Engineer: Which surface of the target, an SRPBCC domain-containing protein from an Anaerolineales bacterium, does this nanobody cover? Here are the starting sequences, each numbered sequentially along its chain.

Target: MATVDEIRREIELPHRPDRVWQAITDPTQVAQWFGDHVSYELTPGAPMHMAWDQFGEVSGRIEVVEPTSRFAFRWRATGVPESEPMTARNSTLVTYYLDAIPAGTRLIVSETGFATLPEALRIAALRENNHGWDVELAEFLAYLKGGPA

Nanobody: EVQLLESGGGLVQPGGSLRLSCAASGRTDSLKAMGWFRQAPGKGREFVATIITLFGSTYYGDSVKGRFTISRDNSKNTAYLQMNSLRAEDTAVYYCAAAERLDRFNPGKFEFVYWGQGTQVTVSS

Backbone model:
């Protein structure tokens, strides 16, 4: 089986980069499309917590905050407890890239680091997170369409 | 409101192929997934396949993996189910369905709120 390291999705949004930036970085807004409970300070190095009521919690760390351009966080793979130190063998890196385009914003979502996970974690994380990104980005589009001005 | 219209059902020999179509009309911009279910005589409704509209990701029920392919033509708001290597056990009424809300973890349990009236597929020699 080929070793996959990246999940990548690209969408063009008819919204300004500053609107898209707030929607992906403000925990109150992120909780409207990405998780049920979202908590962090938007500062590199800050601890991050997210929860989906049906499935539990994940934890991680904010890595990059470059306003209207790039936001990244590293998070533990599903099922890895917060008590376990976060390493390349139990976590992946999510990066959002924003580019201004004439019609609005091009958003690229990239999750990398799957190749450094132990095989069982990698297989499960790739399956779950490919589905999760499809769902969450569909919710994101709906949120932007009906969300705050 | 969304309306779904299936076509393409019929009688086919074992080992044959059919292609079902489901045309969506109305307020289709709210749809996040389209899919197919089937119900054989005396049985409950069975998930067959779904396609997520945004990225075209596909999911299949275990009994049809490798034989059926779901696809979508975005320009016509139409989903297709290509059914190959048909078996007698595939005999059923096939229903198109569409969802406005996805289930994060179970593609077969999306909130399918719009349903077509069904098309009969009969596989017999």
């Amino acid at each position: 089986m080929a070793t996959v390291d990246e999940i990548r999705r690209e969408i063009e949004l008819p919204h300004r980069p500053d609107r898209v930036w707030q929607a992906i970085t403000d925990p109150t807004q992120v909780a409207q499309w990405f998780g049920d409970h979202v908590s962090y300070e938007l500062t590199p190095g800050a601890p991050m917590h997210m929860a989906w009521d049906q499935f539990g919690e994940v934890s991680g760390r904010i890595e990059v905050v470059e306003p209207t351009s790039r936001f990244a966080f590293r998070w533990r793979a599903t099922g890895v407890p917060e008590s376990e130190p976060m390493t390349a063998r139990n976590s992946t890196l999510v990066t959002y890239y924003l580019d201004a385009i004439p019609a609005g914003t091009r958003l690229i979502v990239s999750e990398t680091g799957f190749a450094t996970l132990p095989e069982a974690l990698r297989i499960a994380a790739l399956r779950e997170n490919n589905h999760g990104w499809d769902v969450e980005l569909a919710e994101f589009l709906a949120y932007l369409k009906g969300g705050p001005a | 409101e969304v309306q779904l219209l299936e076509s393409g059902g019929g009688l086919v020999q074992p080992g044959g192929s059919l292609r079902l179509s489901c045309a969506a009309s109305g307020r289709t911009d709210s749809l996040k997934a389209m899919g197919w279910f089937r119900q054989a005589p005396g049985k409950g409704r069975e998930f067959v396949a779904t396609i997520i509209t945004l990225f075209g990701s596909t999911y299949y029920g275990d009994s049809v993996k490798g034989r059926f392919t779901i696809s979508r033509d975005n320009s016509k708001n139409t989903a297709y189910l290509q059914m190959n290597s048909l078996r007698a056990e595939d005999t059923a009424v096939y229903y198109c369905a569409a969802a406005e809300r996805l289930d994060r973890f179970n593609p077969g349990k999306f909130e399918f709120v719009y349903w077509g009236q069904g098309t009969q597929v009969t596989v017999s020699s």

Analyst: Mainly a helical stretch near the target's C-terminus, including H131, D134, V135, L137 and E139, plus neighboring strand residues such as R9 and I11. The structures are computed, and every binding verdict is a prediction drawn from the modeled interface, not a measurement.

Engineer: With that nanobody as the template, what does D103S do? D103, in CDR3, has a backbone hydrogen bond to target H131.

Analyst: It is expected to reduce affinity, and the mutant has no reliable pose. Serine retains the backbone groups, so that bond alone doesn't explain the loss.

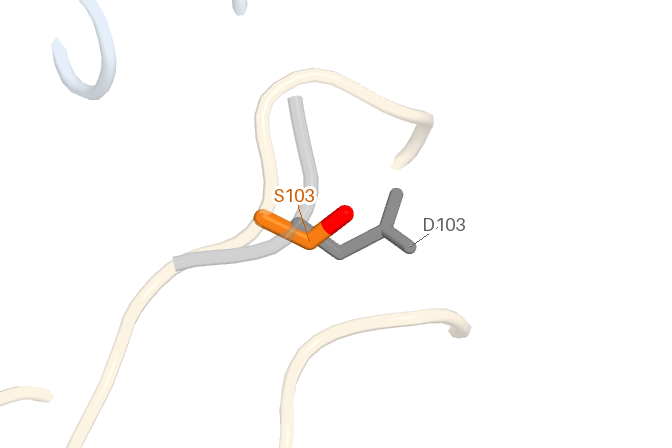
D103S, with no target residue near enough to draw; close-ups show old side chains in gray, new ones in orange and target residues in blue. In every panel, a dashed line is a polar contact in that particular model; the discussion ignores those that don't recur across predictions.

Engineer: And T53I+N106D? T53 in CDR2 has no steady target contact, and N106 in CDR3 only grazes target H131.

Analyst: The pair is expected to enhance affinity and becomes the template. Neither position gains a contact, and binder D29 loses its salt bridge to target K145, so the contacts leave the gain unexplained.

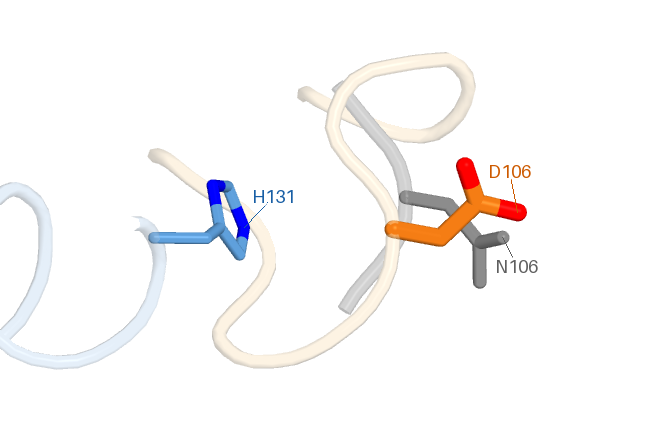
N106D beside target H131.

Engineer: What about L102F+D106Y? L102 in CDR3 rests against target V135, while D106 skims H131.

Analyst: Expect a large reduction in affinity. No dependable pose emerges. Two aromatic rings may crowd the loop against the helix, but neither edit can be blamed alone.

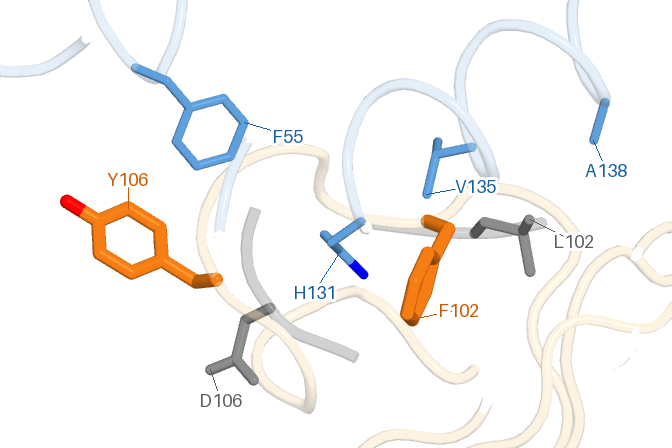
L102F+D106Y with target F55, H131, V135 and A138.

Engineer: How about S57R+Y59H+D106S? In CDR2, S57 hydrogen-bonds to target D134, and Y59 to both D134 and H131, which it also leans on. D106 brushes H131.

Analyst: This is expected to reduce affinity sharply, and the pose is uncertain. Arginine might seem suited to an aspartate, but the mutant removes two hydroxyls that plausibly sit at just the right distance from D134.

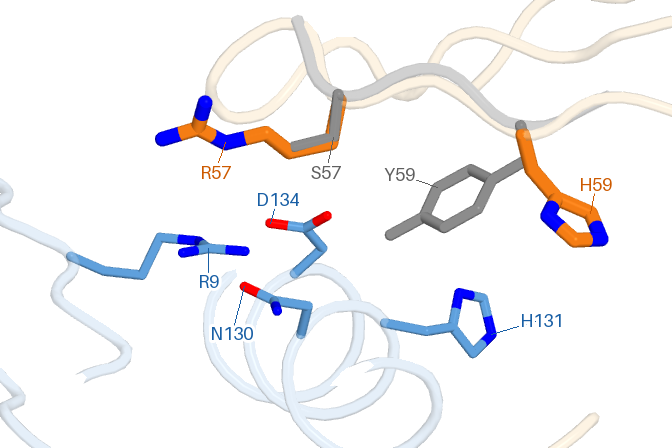
S57R and Y59H laid onto the earlier pose, with target R9, N130, H131 and D134.

Engineer: Consider F55N+D106L. The binder's F55, in CDR2, lies against target R9, I11, D134 and L137, and D106 is still at the edge of H131.

Analyst: Affinity is expected to drop steeply. The model cannot place the mutant with confidence. A small polar amide probably covers that partly hydrophobic patch poorly, though D106L may contribute.

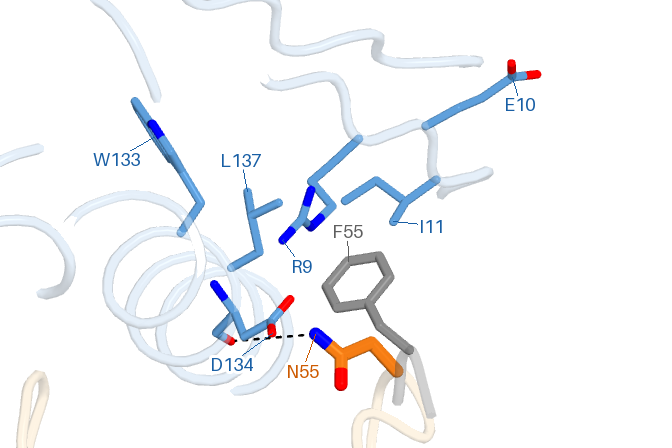
F55N with target R9, E10, I11, W133, D134 and L137.

Engineer: And F55L+R104F+P107A? F55 covers that same patch. In CDR3, R104 contacts target G132, forms a salt bridge with E136 and has a backbone hydrogen bond to H131, which P107 also touches.

Analyst: Together they are expected to reduce affinity greatly, with no trustworthy pose. An aromatic ring, a charge pair and proline's rigidity all go at once, and any could matter.

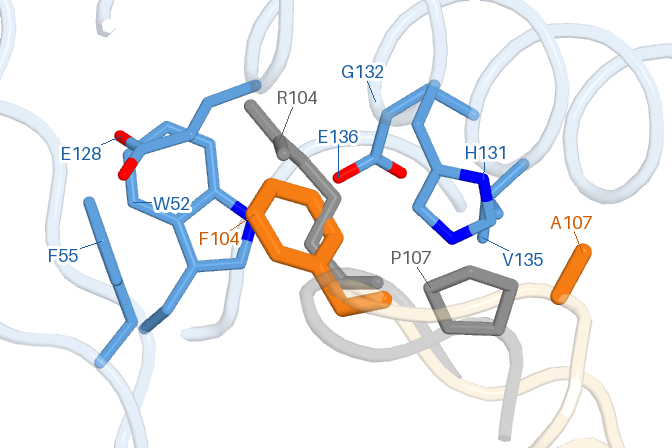
R104F and P107A with target W52, F55, E128, H131, G132, V135 and E136.

Engineer: What does F110Y do? F110 in CDR3 sits against target H131.

Analyst: It is expected to enhance affinity greatly, and is carried forward. Y110 keeps the ring contact and adds a hydrogen bond to H131, while binder Y59 and D103 lose theirs to that residue. The added hydroxyl likely gives the histidine a better-placed partner.

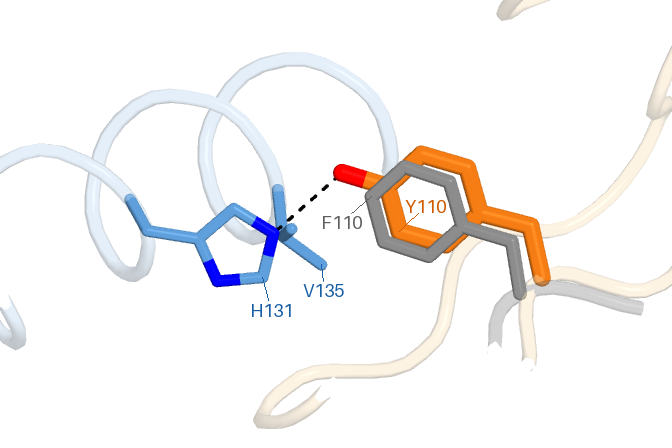
F110Y with target H131 and V135.

Engineer: Take F55M+L102K+F105Y. Binder F55 covers the patch between target R9 and L137, L102 touches V135, and F105 in CDR3 meets the target's own F55.

Analyst: A large reduction in affinity is expected. The pose changes: K102 and Y105 keep those partners, but M55 touches only target L137 and A138. Losing the reach to the strand may be part of the cost.

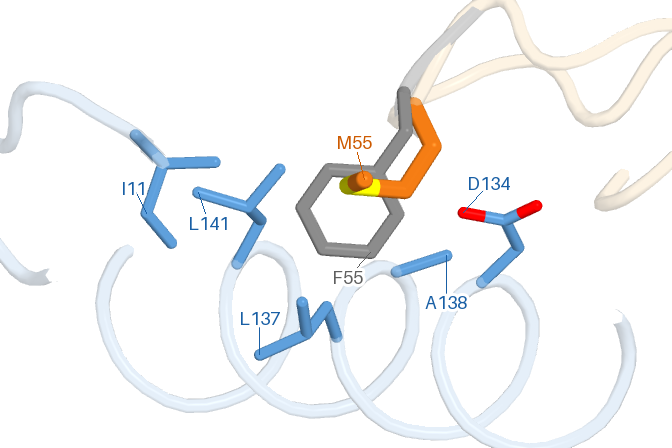
F55M, with the old binder laid onto the new pose, near target I11, D134, L137, A138 and L141.

Engineer: And L102P alone, at that contact with target V135?

Analyst: It is expected to reduce affinity severely, leaving no credible pose. Proline shortens the hydrophobic reach, removes the backbone NH and constrains the loop, any of which could unseat CDR3.

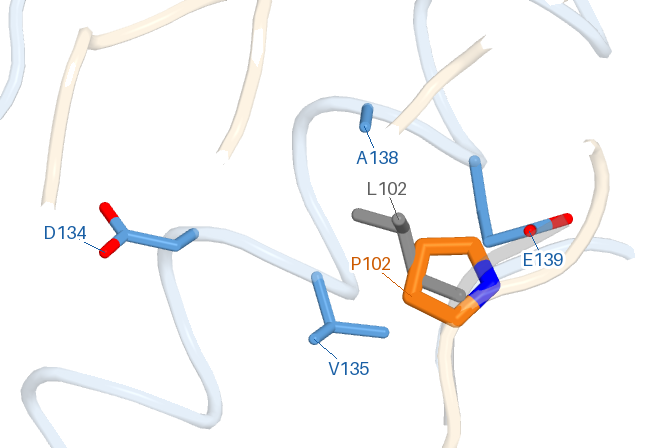
L102P with target D134, V135, A138 and E139.

Engineer: How does A33S+R101K+D103Y fare? A33 in CDR1 has no steady target contact. In CDR3, R101 grazes target E139, and D103 now just brushes H131 and V135.

Analyst: This mutant is expected to enhance affinity and takes over as the template. K101 forms a salt bridge with E139, while S33 and Y103 add no contacts. Elsewhere, binder K32 settles against E139, L54 against L137, and R104 hydrogen-bonds to target N129. The new charge pair is a plausible cause, though not isolated.

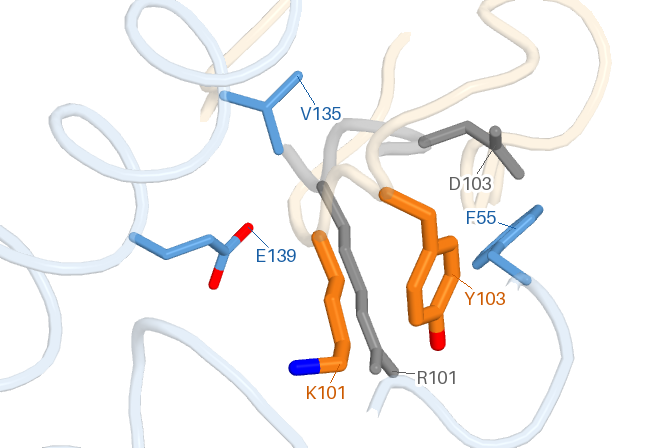
D103Y and R101K with target F55, V135 and E139.

Engineer: What about V113A? That CDR3 valine makes no lasting target contact.

Analyst: Expected affinity is about the same, so the template stays. Alanine makes no steady contact either, suggesting little depends on this side chain.

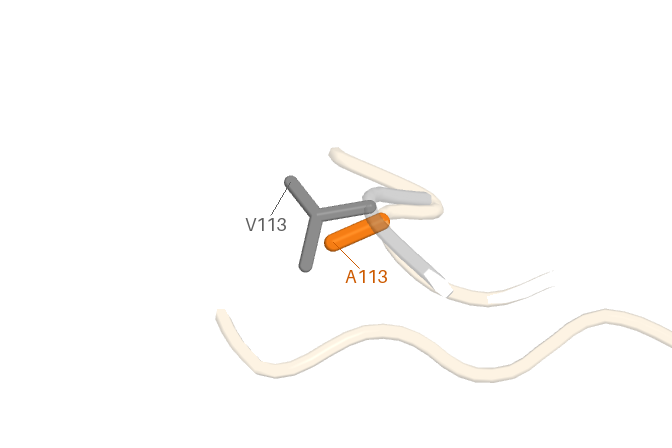
V113A, with no target residue near enough to draw.

Engineer: And D29N+F55K+P107H? In this template, D29 in CDR1 again pairs with target K145, F55 covers its usual patch, and P107 touches H131.

Analyst: That is expected to reduce affinity heavily, and no pose is convincing. Lysine would bring positive charge near target R9 and hydrophobic L137, a likely mismatch, although the other edits could also hurt.

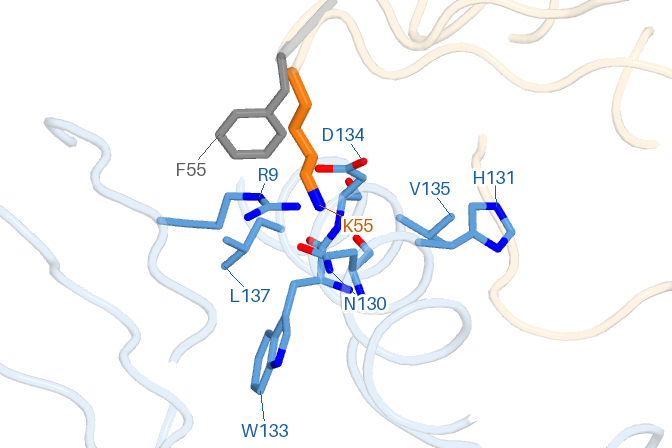
F55K laid onto the earlier pose, with target R9, N130, H131, W133, D134, V135 and L137.

Engineer: Consider F55G+S57A+P107L, which alters the ring on that patch, the serine bonded to target D134 and the proline against H131.

Analyst: Affinity is expected to fall. G55 only skims target L141, A57 touches D134 without a hydrogen bond, and L107 hardly reaches H131. Binder K101 loses its salt bridge too. Some new contacts, including binder L54 with target A142, apparently fail to compensate.

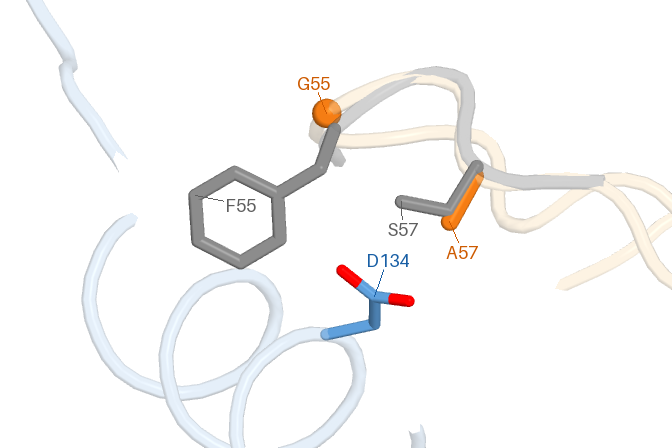
F55G and S57A, with the old binder laid onto the new pose, near target D134.

Engineer: What does F55L do by itself? The ring contacts target R9, I11, D134 and L137.

Analyst: Even this conservative edit is expected to reduce affinity. L55 touches only D134 and A138, binder L54 loses target L137 and A138, and the K101 salt bridge disappears. Hydrophobicity alone seems insufficient: the broad ring probably spans strand and helix in a way leucine cannot.

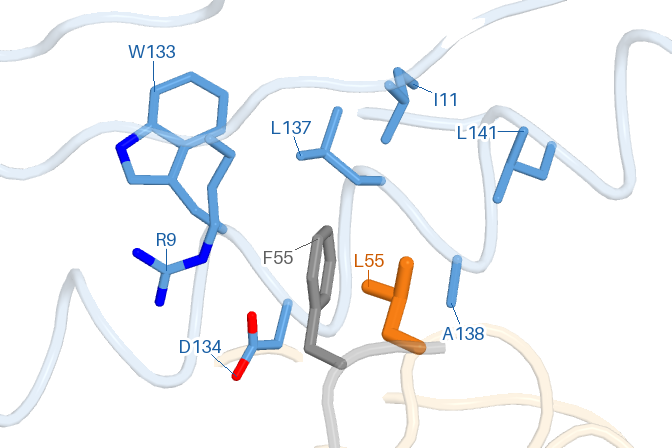
F55L with target R9, I11, W133, D134, L137, A138 and L141.

Engineer: And S30G+F112W? Neither S30 in CDR1 nor F112 in CDR3 contacts the target consistently.

Analyst: They are expected to enhance affinity, and both enter the template. The new residues also lack steady target contacts, but binder Y59 gains a hydrogen bond to the backbone of target H131. An indirect effect on loop shape is possible.

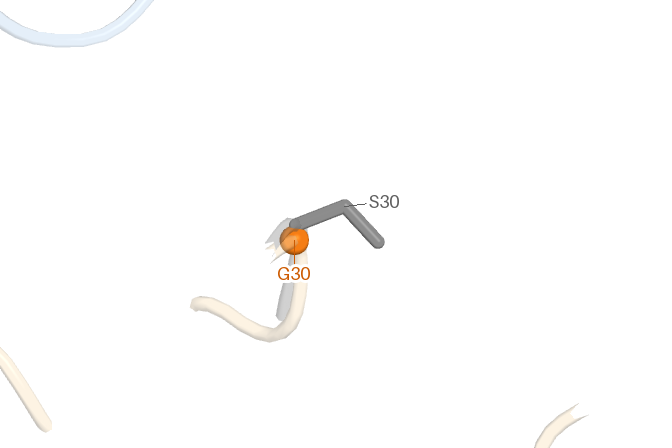
S30G, with no target residue near enough to draw.

Engineer: How about F55L+S57D+Y59F? F55 now touches target R9, D134 and L137. S57 and Y59 hydrogen-bond to D134, and Y59 also lies on H131 and bonds to the backbone of N130 and H131.

Analyst: The mutant is expected to reduce affinity by a wide margin. L55 shifts to target L137, A138 and L141, D57 sits beside the like-charged D134, and F59 touches H131 and D134 without hydrogen bonds. The K101 salt bridge is lost again. Repulsion and the missing hydroxyls probably compound the cost of F55L.

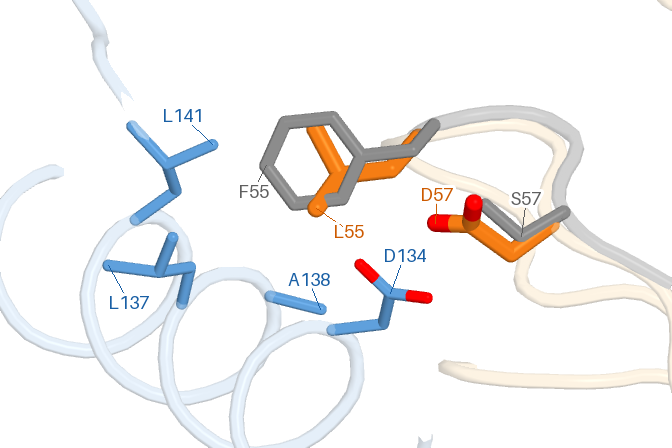
F55L and S57D, with the old binder laid onto the new pose, near target D134, L137, A138 and L141.

Engineer: And E111G+V113A? Both CDR3 residues lack steady target contacts.

Analyst: Affinity is expected to be essentially unchanged, and the template stands. Both positions stay out of the interface, and binder K101 lies closer against target E139 without evident benefit.

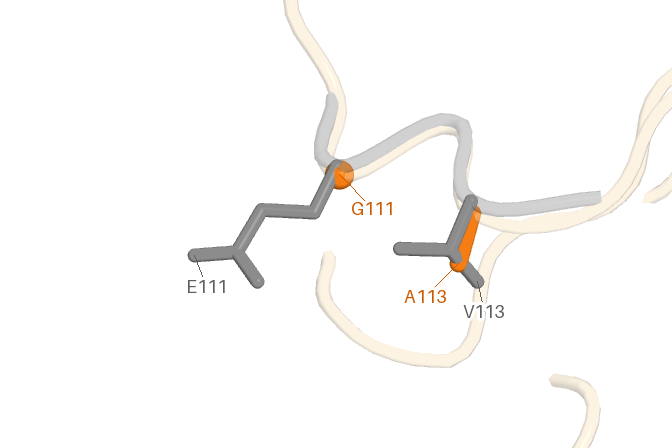
E111G+V113A, with no target residue near enough to draw.

Engineer: Which design is best overall?

Analyst: The one carrying S30G+A33S+T53I+R101K+D103Y+N106D+F110Y+F112W. It has a confidently modeled interface and is expected to enhance affinity greatly over the start.

Its sequence is: EVQLLESGGGLVQPGGSLRLSCAASGRTDGLKSMGWFRQAPGKGREFVATIIILFGSTYYGDSVKGRFTISRDNSKNTAYLQMNSLRAEDTAVYYCAAAEKLYRFDPGKYEWVYWGQGTQVTVSS

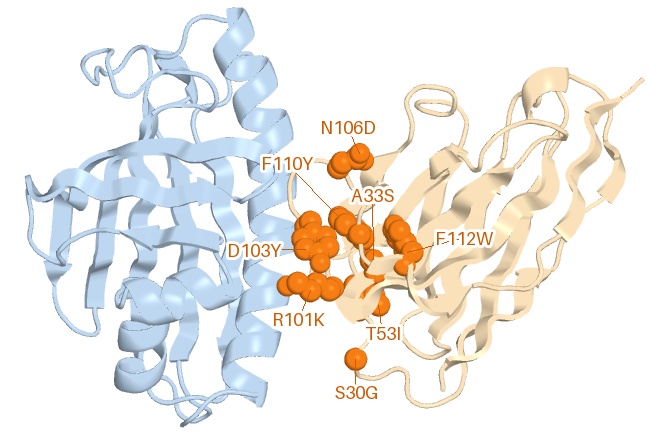
The final complex, with the target pale blue, the binder pale orange and side chains that differ from the start as orange spheres.

Engineer: So what does this target want from a binder?

Analyst: The predictions favor surrounding target H131 with binder Y59, P107 and Y110, with the hydroxyl at 110 the clearest single gain. They favor phenylalanine at binder 55, spanning target R9 and L137, beside hydrophobic L54. Target D134 appears to suit hydroxyl donors at 57 and 59, V135 a leucine at 102, and E139 lysines at 32 and 101. Binder R104 and F105 complete the interface near target W52, though their edits come only in combinations.

The predictions argue against shrinking binder F55, putting proline at 102 or serine at 103 and, less directly, against removing the hydroxyls or adding negative charge beside target D134. Binder positions 111 and 113 appear to tolerate smaller residues.